Biochemist: A serine at the end of a helix sits in the thick of this site, on a bacterial DUF3658 domain-containing protein. The binder is a nanobody, numbered sequentially rather than by an antibody scheme.

The target reads: MLLLDDWDELSASPDEEETALAMSLGAAALDSIDATLLKHARHQWQKAARVVLDAVEAGGFPLSDETRVRVHVRRLIVLAESGALESKGNLRKPRSSEVRLSEHGVAT

The starting nanobody reads: EVQLVESGGGVVQPGGSLRLSCVASRILSSDSVMAWYRQTPGNQRDWLATIFGSGRTYYADSVKGRFTVSRDNAKNTVYLQMNSLRPEDTALYYCRDLVSNYWGQGTLVTVSS

Here is the predicted structure of the unmutated complex.
Amino acid sequence: MLLLDDWDELSASPDEEETALAMSLGAAALDSIDATLLKHARHQWQKAARVVLDAVEAGGFPLSDETRVRVHVRRLIVLAESGALESKGNLRKPRSSEVRLSEHGVAT
Amino acid sequence: EVQLVESGGGVVQPGGSLRLSCVASRILSSDSVMAWYRQTPGNQRDWLATIFGSGRTYYADSVKGRFTVSRDNAKNTVYLQMNSLRPEDTALYYCRDLVSNYWGQGTLVTVSS
Repeated sequence: MLLLDDWDELSASPDEEETALAMSLGAAALDSIDATLLKHARHQWQKAARVVLDAVEAGGFPLSDETRVRVHVRRLIVLAESGALESKGNLRKPRSSEVRLSEHGVAT
Repeated sequence: EVQLVESGGGVVQPGGSLRLSCVASRILSSDSVMAWYRQTPGNQRDWLATIFGSGRTYYADSVKGRFTVSRDNAKNTVYLQMNSLRPEDTALYYCRDLVSNYWGQGTLVTVSS
């Protein structure tokens, strides 16, 4: 899994392949990915890579599908920037960064 | 590429209300995630509120209960309704597409007697 290796980094913006997959999945599937990521997040700090891999496995996706892994990392970043999660480190390097559930965001 | 244009800023007295709009140059898909930020001179942009395509929202504690984010996909527009405004709400307000990472130019809100 190249993105989850210590040397790899998710692009700052989605590339054509990531964008195409996200568009083909649609809003309901992306919401399901978000919910699954949040379900595997804890109030304790934990590696972003662990949350991503747990969510990919829970969704039944092949672990070799690197584009799906990139979409999951992108959604984790969106969740962190949305206020649903807190983060530390560079989430574009999931093995070197951490997330936890936010105490300050409120879903409505 | 998405272009975002904020409007609705202005001068209002404490306790007043304003509604900000953010119009996107392309159709906001149901998978877009839009957020509002504000910035005072010399400081980083502070996150305020987020709205997902599903309508799910998140708010910073500083504005919870006073600000409401909403969206109208037919008009490619996201709104920030700001009530019970305080002098500390004076700032340049930005909208942002969290997926594409594009920002608007900002609209100024001044809360002053």

Structural biologist: That serine is the target's Ser82, flanked by Glu81 and Gly83, with greasy Val78 and Leu79 a turn earlier. Every structure and change in binding here is computed, not measured.

Biochemist: Mutations go into the working design, the best nanobody so far. Do glutamate in place of its Asp31, valine in place of Gly55 and phenylalanine in place of Leu98 raise binding?

Structural biologist: They don't; predicted binding drops sharply, and no reliable pose emerges. Leu98 in CDR3 normally rests against the target's Val78, Glu81 and Ser82. A ring may crowd that spot, but the mutations can't be judged separately.

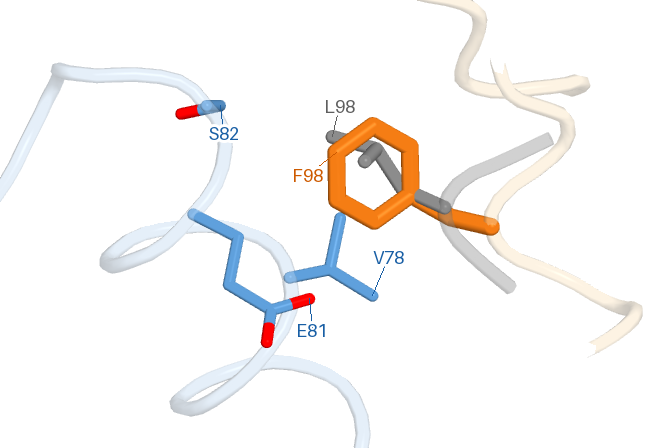
Phenylalanine replacing Leu98, overlaid on the earlier pose near Val78, Glu81 and Ser82, with old side chain gray, new orange and target blue. Only one of the repeated predictions is pictured each time, with dashes for its possible hydrogen bonds; the text counts only contacts that most of the models share.

Biochemist: Characterise the outcome of tyrosine in place of Phe52.

Structural biologist: Severely impaired binding is predicted, with no dependable complex. This CDR2 phenylalanine lies on the target's Val78, Leu79 and Ser82. The added hydroxyl may lack room or a polar partner there.

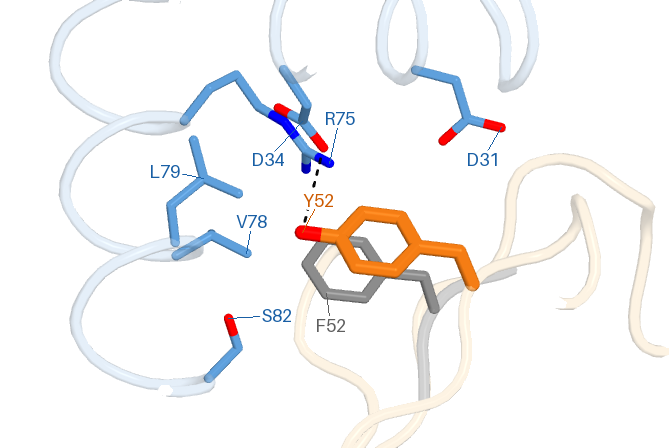
Tyrosine replacing Phe52 near the target's Val78, Leu79 and Ser82.

Biochemist: Which way does binding move with asparagine in place of Tyr58 and tyrosine in place of Arg96?

Structural biologist: Steeply downward in the prediction, leaving the placement uncertain. Tyr58 covers the target's Ala84 and Gly105 through Ala107, while Arg96 forms a salt bridge with its Glu81. Either loss could matter.

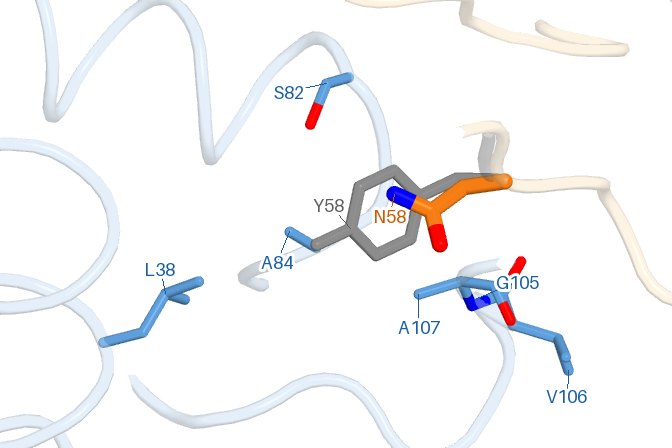
Asparagine replacing Tyr58, overlaid on the earlier pose near the target's Ala84 and Val106.

Biochemist: How does tryptophan in place of Phe52 compare with the working design?

Structural biologist: It is predicted to bind far more weakly, without settling into a pose. Both enlargements of the ring fare badly, suggesting limited space by the target's Val78 and Leu79.

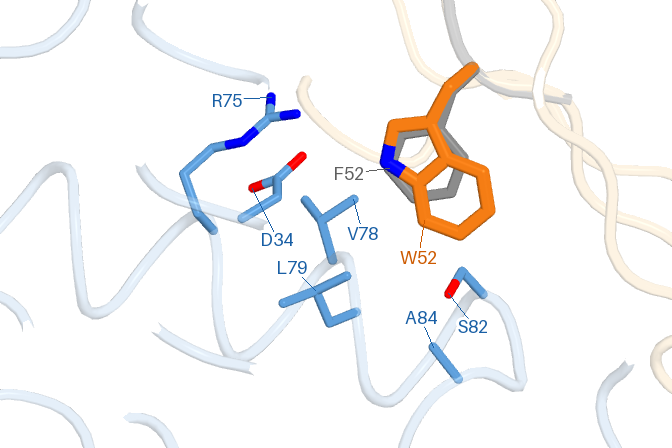
Tryptophan replacing Phe52, overlaid on the earlier pose near the target's Val78 and Leu79.

Biochemist: Threonine in place of Ser29, glutamate in place of Ser30 and asparagine in place of Ser32 make a better binder. Agree or disagree?

Structural biologist: Disagree; modelled binding is worse. In CDR1, Glu30 leans on the target's Ala27, which Ser30 only grazes, and the binder's Asp31 trades packing there for a hydrogen bond to the backbone. Positions 29 and 32 stay clear. These contacts don't explain the decline.

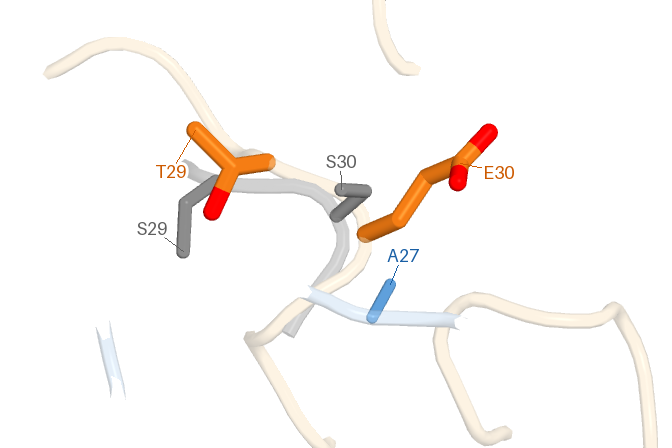
Glutamate replacing Ser30 and threonine replacing Ser29, with the target's Ala27.

Biochemist: Do alanine in place of Ser54, methionine in place of Tyr58 and asparagine in place of Leu98 raise binding?

Structural biologist: They don't; predicted binding falls a long way, with no trustworthy pose. Ser54 only brushes the target's Asp31, so losing the Tyr58 ring or putting a polar amide against the target's Val78 seems likelier to matter, though neither is isolated.

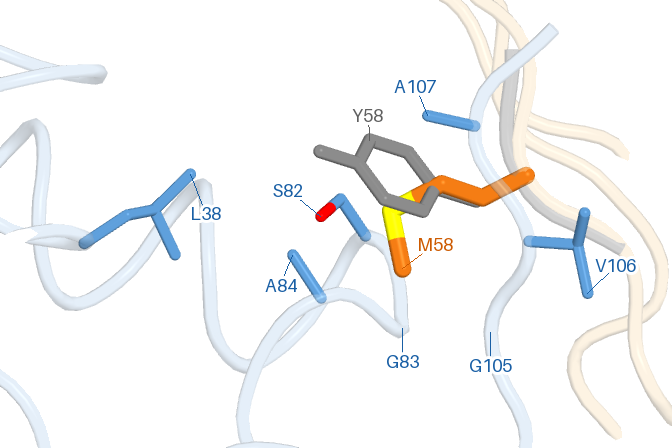
Methionine replacing Tyr58, overlaid on the earlier pose near the target's Ala84 and Val106.

Biochemist: Characterise the outcome of serine in place of Thr50.

Structural biologist: Improved binding is predicted, and Ser50 enters the working design. Like threonine, it nestles against the target's Ser82 and hydrogen-bonds to its backbone. Shedding a methyl may ease the fit, even though the binder's Arg56 loses its salt bridge to the target's Asp34, and both Arg56 and Tyr58 loosen from Ala107.

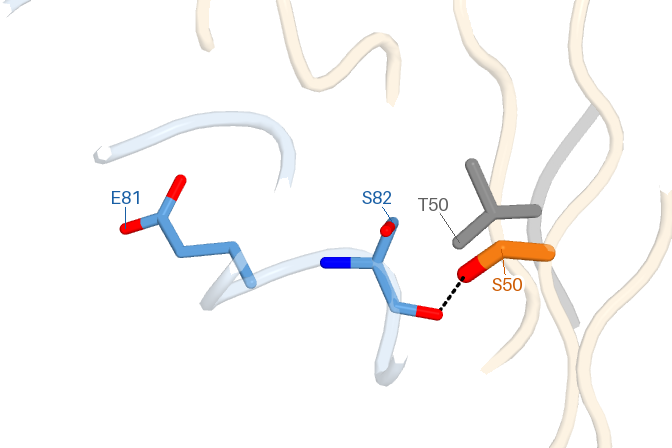
Serine replacing Thr50 beside the target's Glu81 and Ser82.

Biochemist: Which way does binding move with valine in place of Ser50?

Structural biologist: Far downward by prediction, with no credible pose. Valine is shaped like threonine but cannot hydrogen-bond to the target's Ser82, so the hydroxyl appears important.

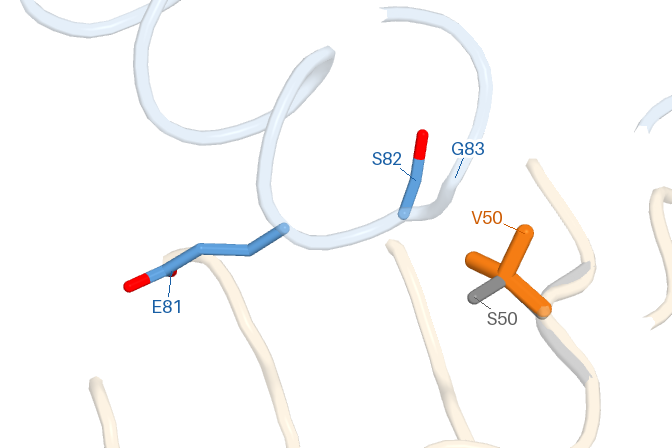
Valine replacing Ser50, overlaid on the earlier pose near the target's Ser82.

Biochemist: How does the variant with phenylalanine in place of Ser29 and histidine in place of the binder's Asp31 compare?

Structural biologist: It is predicted to bind more tightly, and both mutations carry forward. His31 keeps the aspartate's contacts with the target's Ala27 and Leu30, adds Gly26, and hydrogen-bonds to the Ala27 backbone. Removing a negative charge near an acidic surface may also help. Phe29 makes no lasting contact, but can't be denied a share.

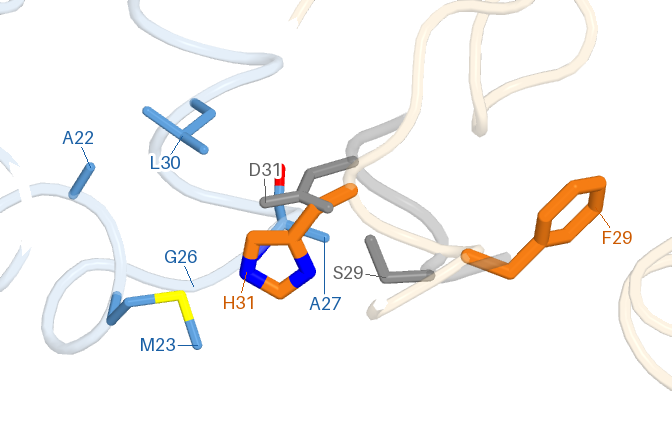
Histidine replacing Asp31 and phenylalanine replacing Ser29, near the target's Gly26, Ala27 and Leu30.

Biochemist: Threonine in place of Tyr58 makes a better binder. Agree or disagree?

Structural biologist: Disagree; predicted binding is worse. The ring's coverage of the target's Gly83, Ala84 and Gly105 gives way to contact with Val106 and a hydrogen bond to the Ser82 backbone. The binder's Ser50 loses its own bond there, and Trp47 leaves Gly83. Ser54 and Arg56 gain polar contacts with the target's Asp31 and Asp34, apparently without compensating.

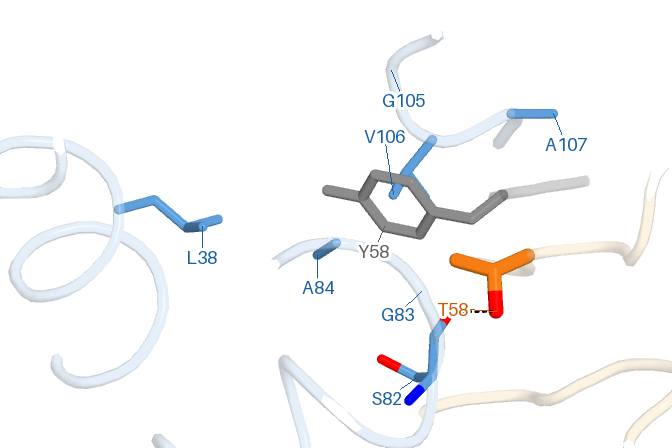
Threonine replacing Tyr58 near the target's Ser82, Ala84 and Val106.

Biochemist: Do aspartate in place of Ser30 and asparagine in place of Ser100 raise binding?

Structural biologist: They don't; computed binding is about flat, so neither is kept. Both are peripheral: position 30 still skims the target's Ala27, and Asn100 just reaches its Ser13 and Pro14.

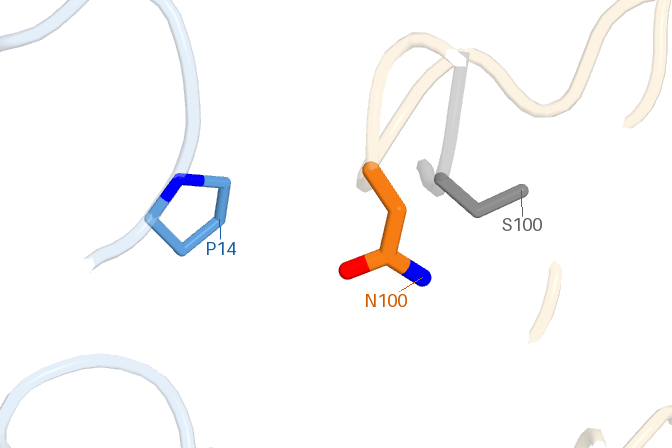
Asparagine replacing Ser100 near the target's Pro14.

Biochemist: Characterise the outcome of aspartate in place of Ser30 with asparagine in place of Ser32.

Structural biologist: Impaired binding, as modelled. Asp30 grazes the target's Ala27 as before, Asn32 stays off the surface, and the binder's Leu98 gains contact with Val78. Nothing there accounts for the drop.

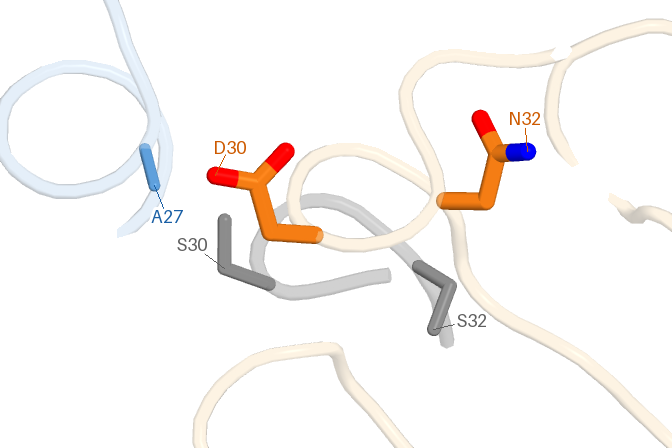
Aspartate replacing Ser30 and asparagine replacing Ser32, with the target's Ala27.

Biochemist: Which way does binding move with valine in place of Leu28, threonine in place of Tyr58 and asparagine in place of Ser100?

Structural biologist: Nowhere much in the prediction, so the working design stands. Val28 touches the target's Met23 as leucine does, and Asn100 stays marginal. Thr58 again takes over Ser50's bond to the Ser82 backbone. His31 lets go of the target's Ala27, while Ser54 and Arg56 engage its Asp31 and Phe52 meets its Val78, perhaps an even trade.

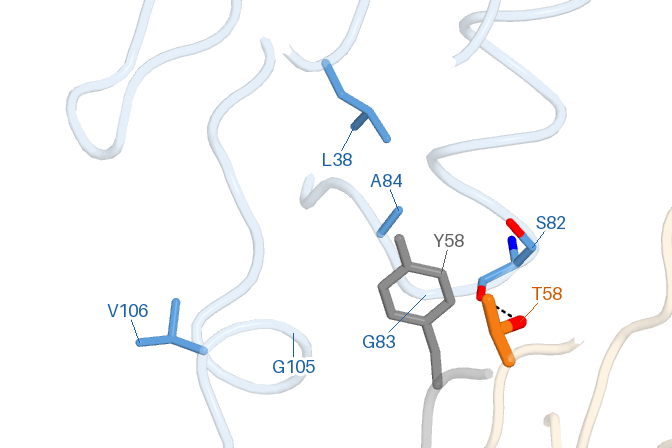
Threonine replacing Tyr58 near the target's Ser82, Gly83 and Ala84.

Biochemist: How does the variant with threonine in place of Ser50, arginine in place of Phe52 and serine in place of Arg56 compare?

Structural biologist: It is expected to bind far more weakly, and its position is unresolved. Thr50 is tolerated in the starting design, and Arg56 is only lightly engaged here. That points, without proof, to the charged Arg52 against the target's Leu79.

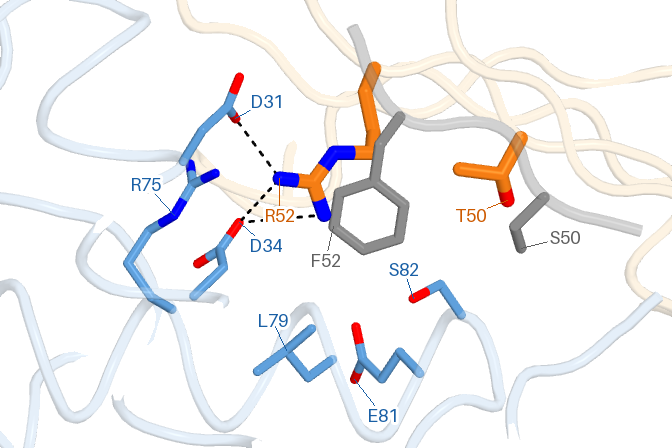
Arginine replacing Phe52 and threonine replacing Ser50, near the target's Leu79 and Ser82.

Biochemist: Tyrosine in place of Leu98 makes a better binder. Agree or disagree?

Structural biologist: Disagree; it is predicted to be much worse, with no convincing pose. Leucine fits against the target's Glu81 and Ser82, where a long, rigid ring probably cannot. That echoes the round containing Phe98.

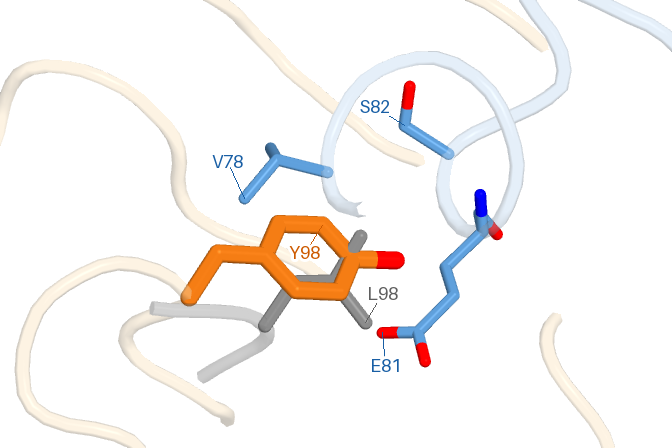
Tyrosine replacing Leu98 near the target's Val78, Glu81 and Ser82.

Biochemist: Do threonine in place of Gly55 and histidine in place of Tyr58 raise binding?

Structural biologist: They don't; they lower predicted binding. Position 55 stays off the target, and His58 keeps Ala84 but gives up Gly83 and Gly105. Reduced coverage or a strained CDR2 turn may outweigh the gains, which pair the binder's Arg56, Leu98 and Ser100 with the target's Asp34, Val78 and Ser13, respectively.

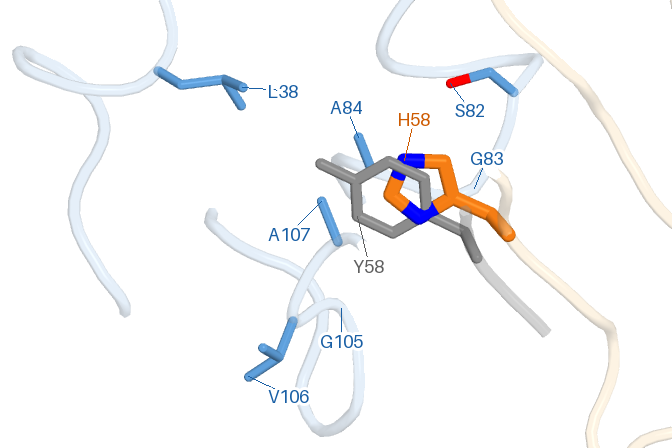
Histidine replacing Tyr58 near the target's Gly83, Ala84 and Gly105.

Biochemist: Characterise the outcome of methionine in place of Thr57, histidine in place of Arg96 and tyrosine in place of Val99.

Structural biologist: Greatly impaired binding is predicted. Met57 reaches the target's Thr108, and Tyr99 spreads over its Pro14, Ala22, Arg74 and Arg75, where the old residues hardly engage. But His96 loses the salt bridge to Glu81, plausibly costing more than that packing repays.

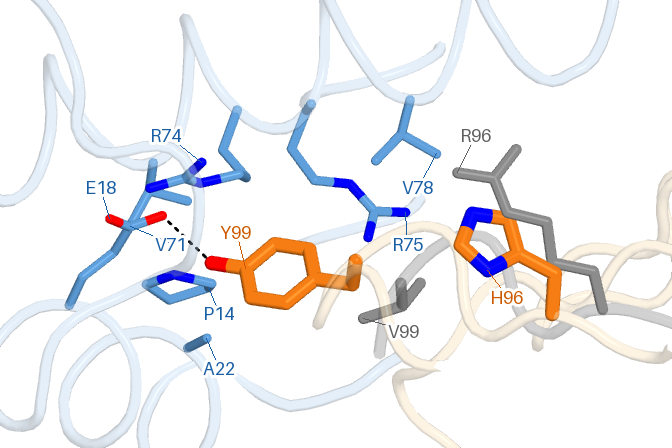
Tyrosine replacing Val99 and histidine replacing Arg96, near the target's Pro14, Arg74 and Arg75.

Biochemist: Which way does binding move with asparagine in place of Ser32, threonine in place of Tyr58 and asparagine in place of Ser100?

Structural biologist: Upward in the prediction, and all three join the working design. The pose shifts: the binder's His31 moves from the target's Gly26 and Ala27 to Ala22 and Met23, and Phe29 lands on Met23 too. Thr58 swaps ring packing for a bond to the Ser82 backbone. Asn32 makes no steady contact, and Asn100 hardly any. Each mutation appears earlier without benefit, so the gain seems to belong to the combination.

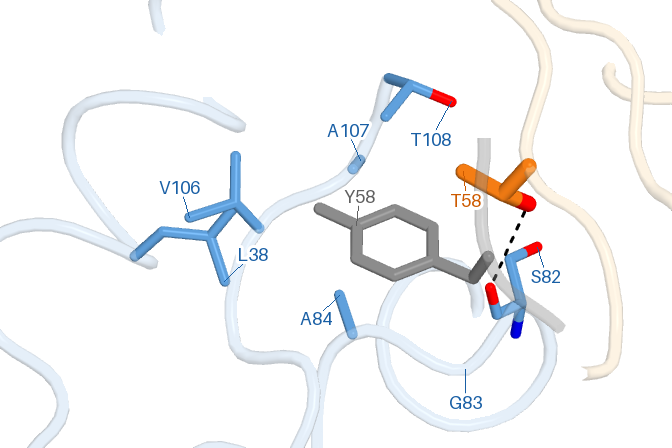
Threonine replacing Tyr58 near the target's Ser82, Ala84 and Val106.

Biochemist: How does tyrosine in place of Arg96 compare with the working design?

Structural biologist: It is predicted to bind far more weakly. Neutral tyrosine merely brushes the target's Glu81, and the salt bridge is gone. This lone mutation supports the suspicion that both earlier Arg96 replacements suffer from losing that charge pair.

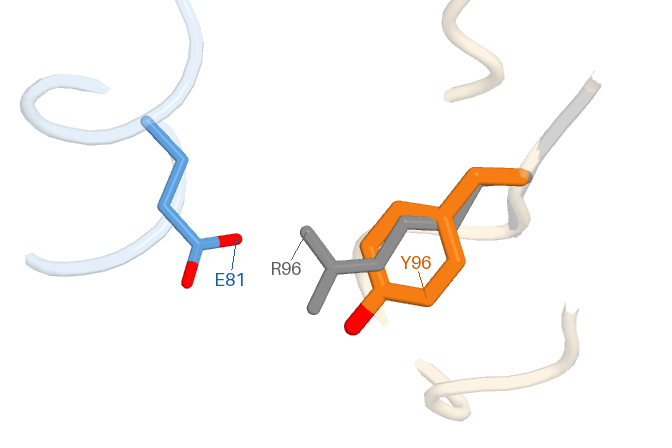
Tyrosine replacing Arg96 near the target's Glu81.

Biochemist: Which design is best overall?

Structural biologist: The one carrying Phe29, His31, Asn32, Ser50, Thr58 and Asn100. It has a confidently modelled interface and far better predicted binding than the start.

Its sequence is: EVQLVESGGGVVQPGGSLRLSCVASRILFSHNVMAWYRQTPGNQRDWLASIFGSGRTTYADSVKGRFTVSRDNAKNTVYLQMNSLRPEDTALYYCRDLVNNYWGQGTLVTVSS

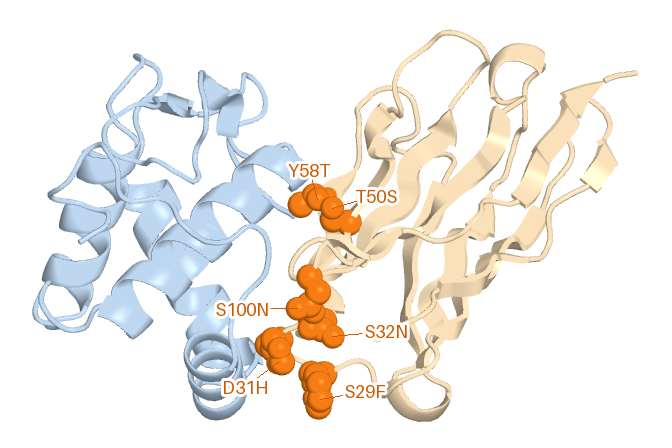
The final complex, target pale blue and binder pale orange, with side chains that differ from the start as orange spheres.

Biochemist: What does this target want from a binder?

Structural biologist: The predictions favor arginine at binder position 96 to pair with the target's Glu81, phenylalanine at 52 and leucine at 98 against its Val78, and a small hydroxyl side chain at 50, preferably serine, bonding to its Ser82. Val33 and Trp47 complete that central packing.

Around it, the binder's Phe29 and His31 cover the target's Met23, while Ser54 and Arg56 meet its aspartates, although Arg56 sits close to the like-charged Arg75. Position 58 depends on context: threonine is favored over tyrosine only alongside Asn32 and Asn100.

The predictions argue against larger rings at 52, aromatics at 98, losing the hydroxyl at 50, and giving up the Arg96 salt bridge, even with extra packing elsewhere.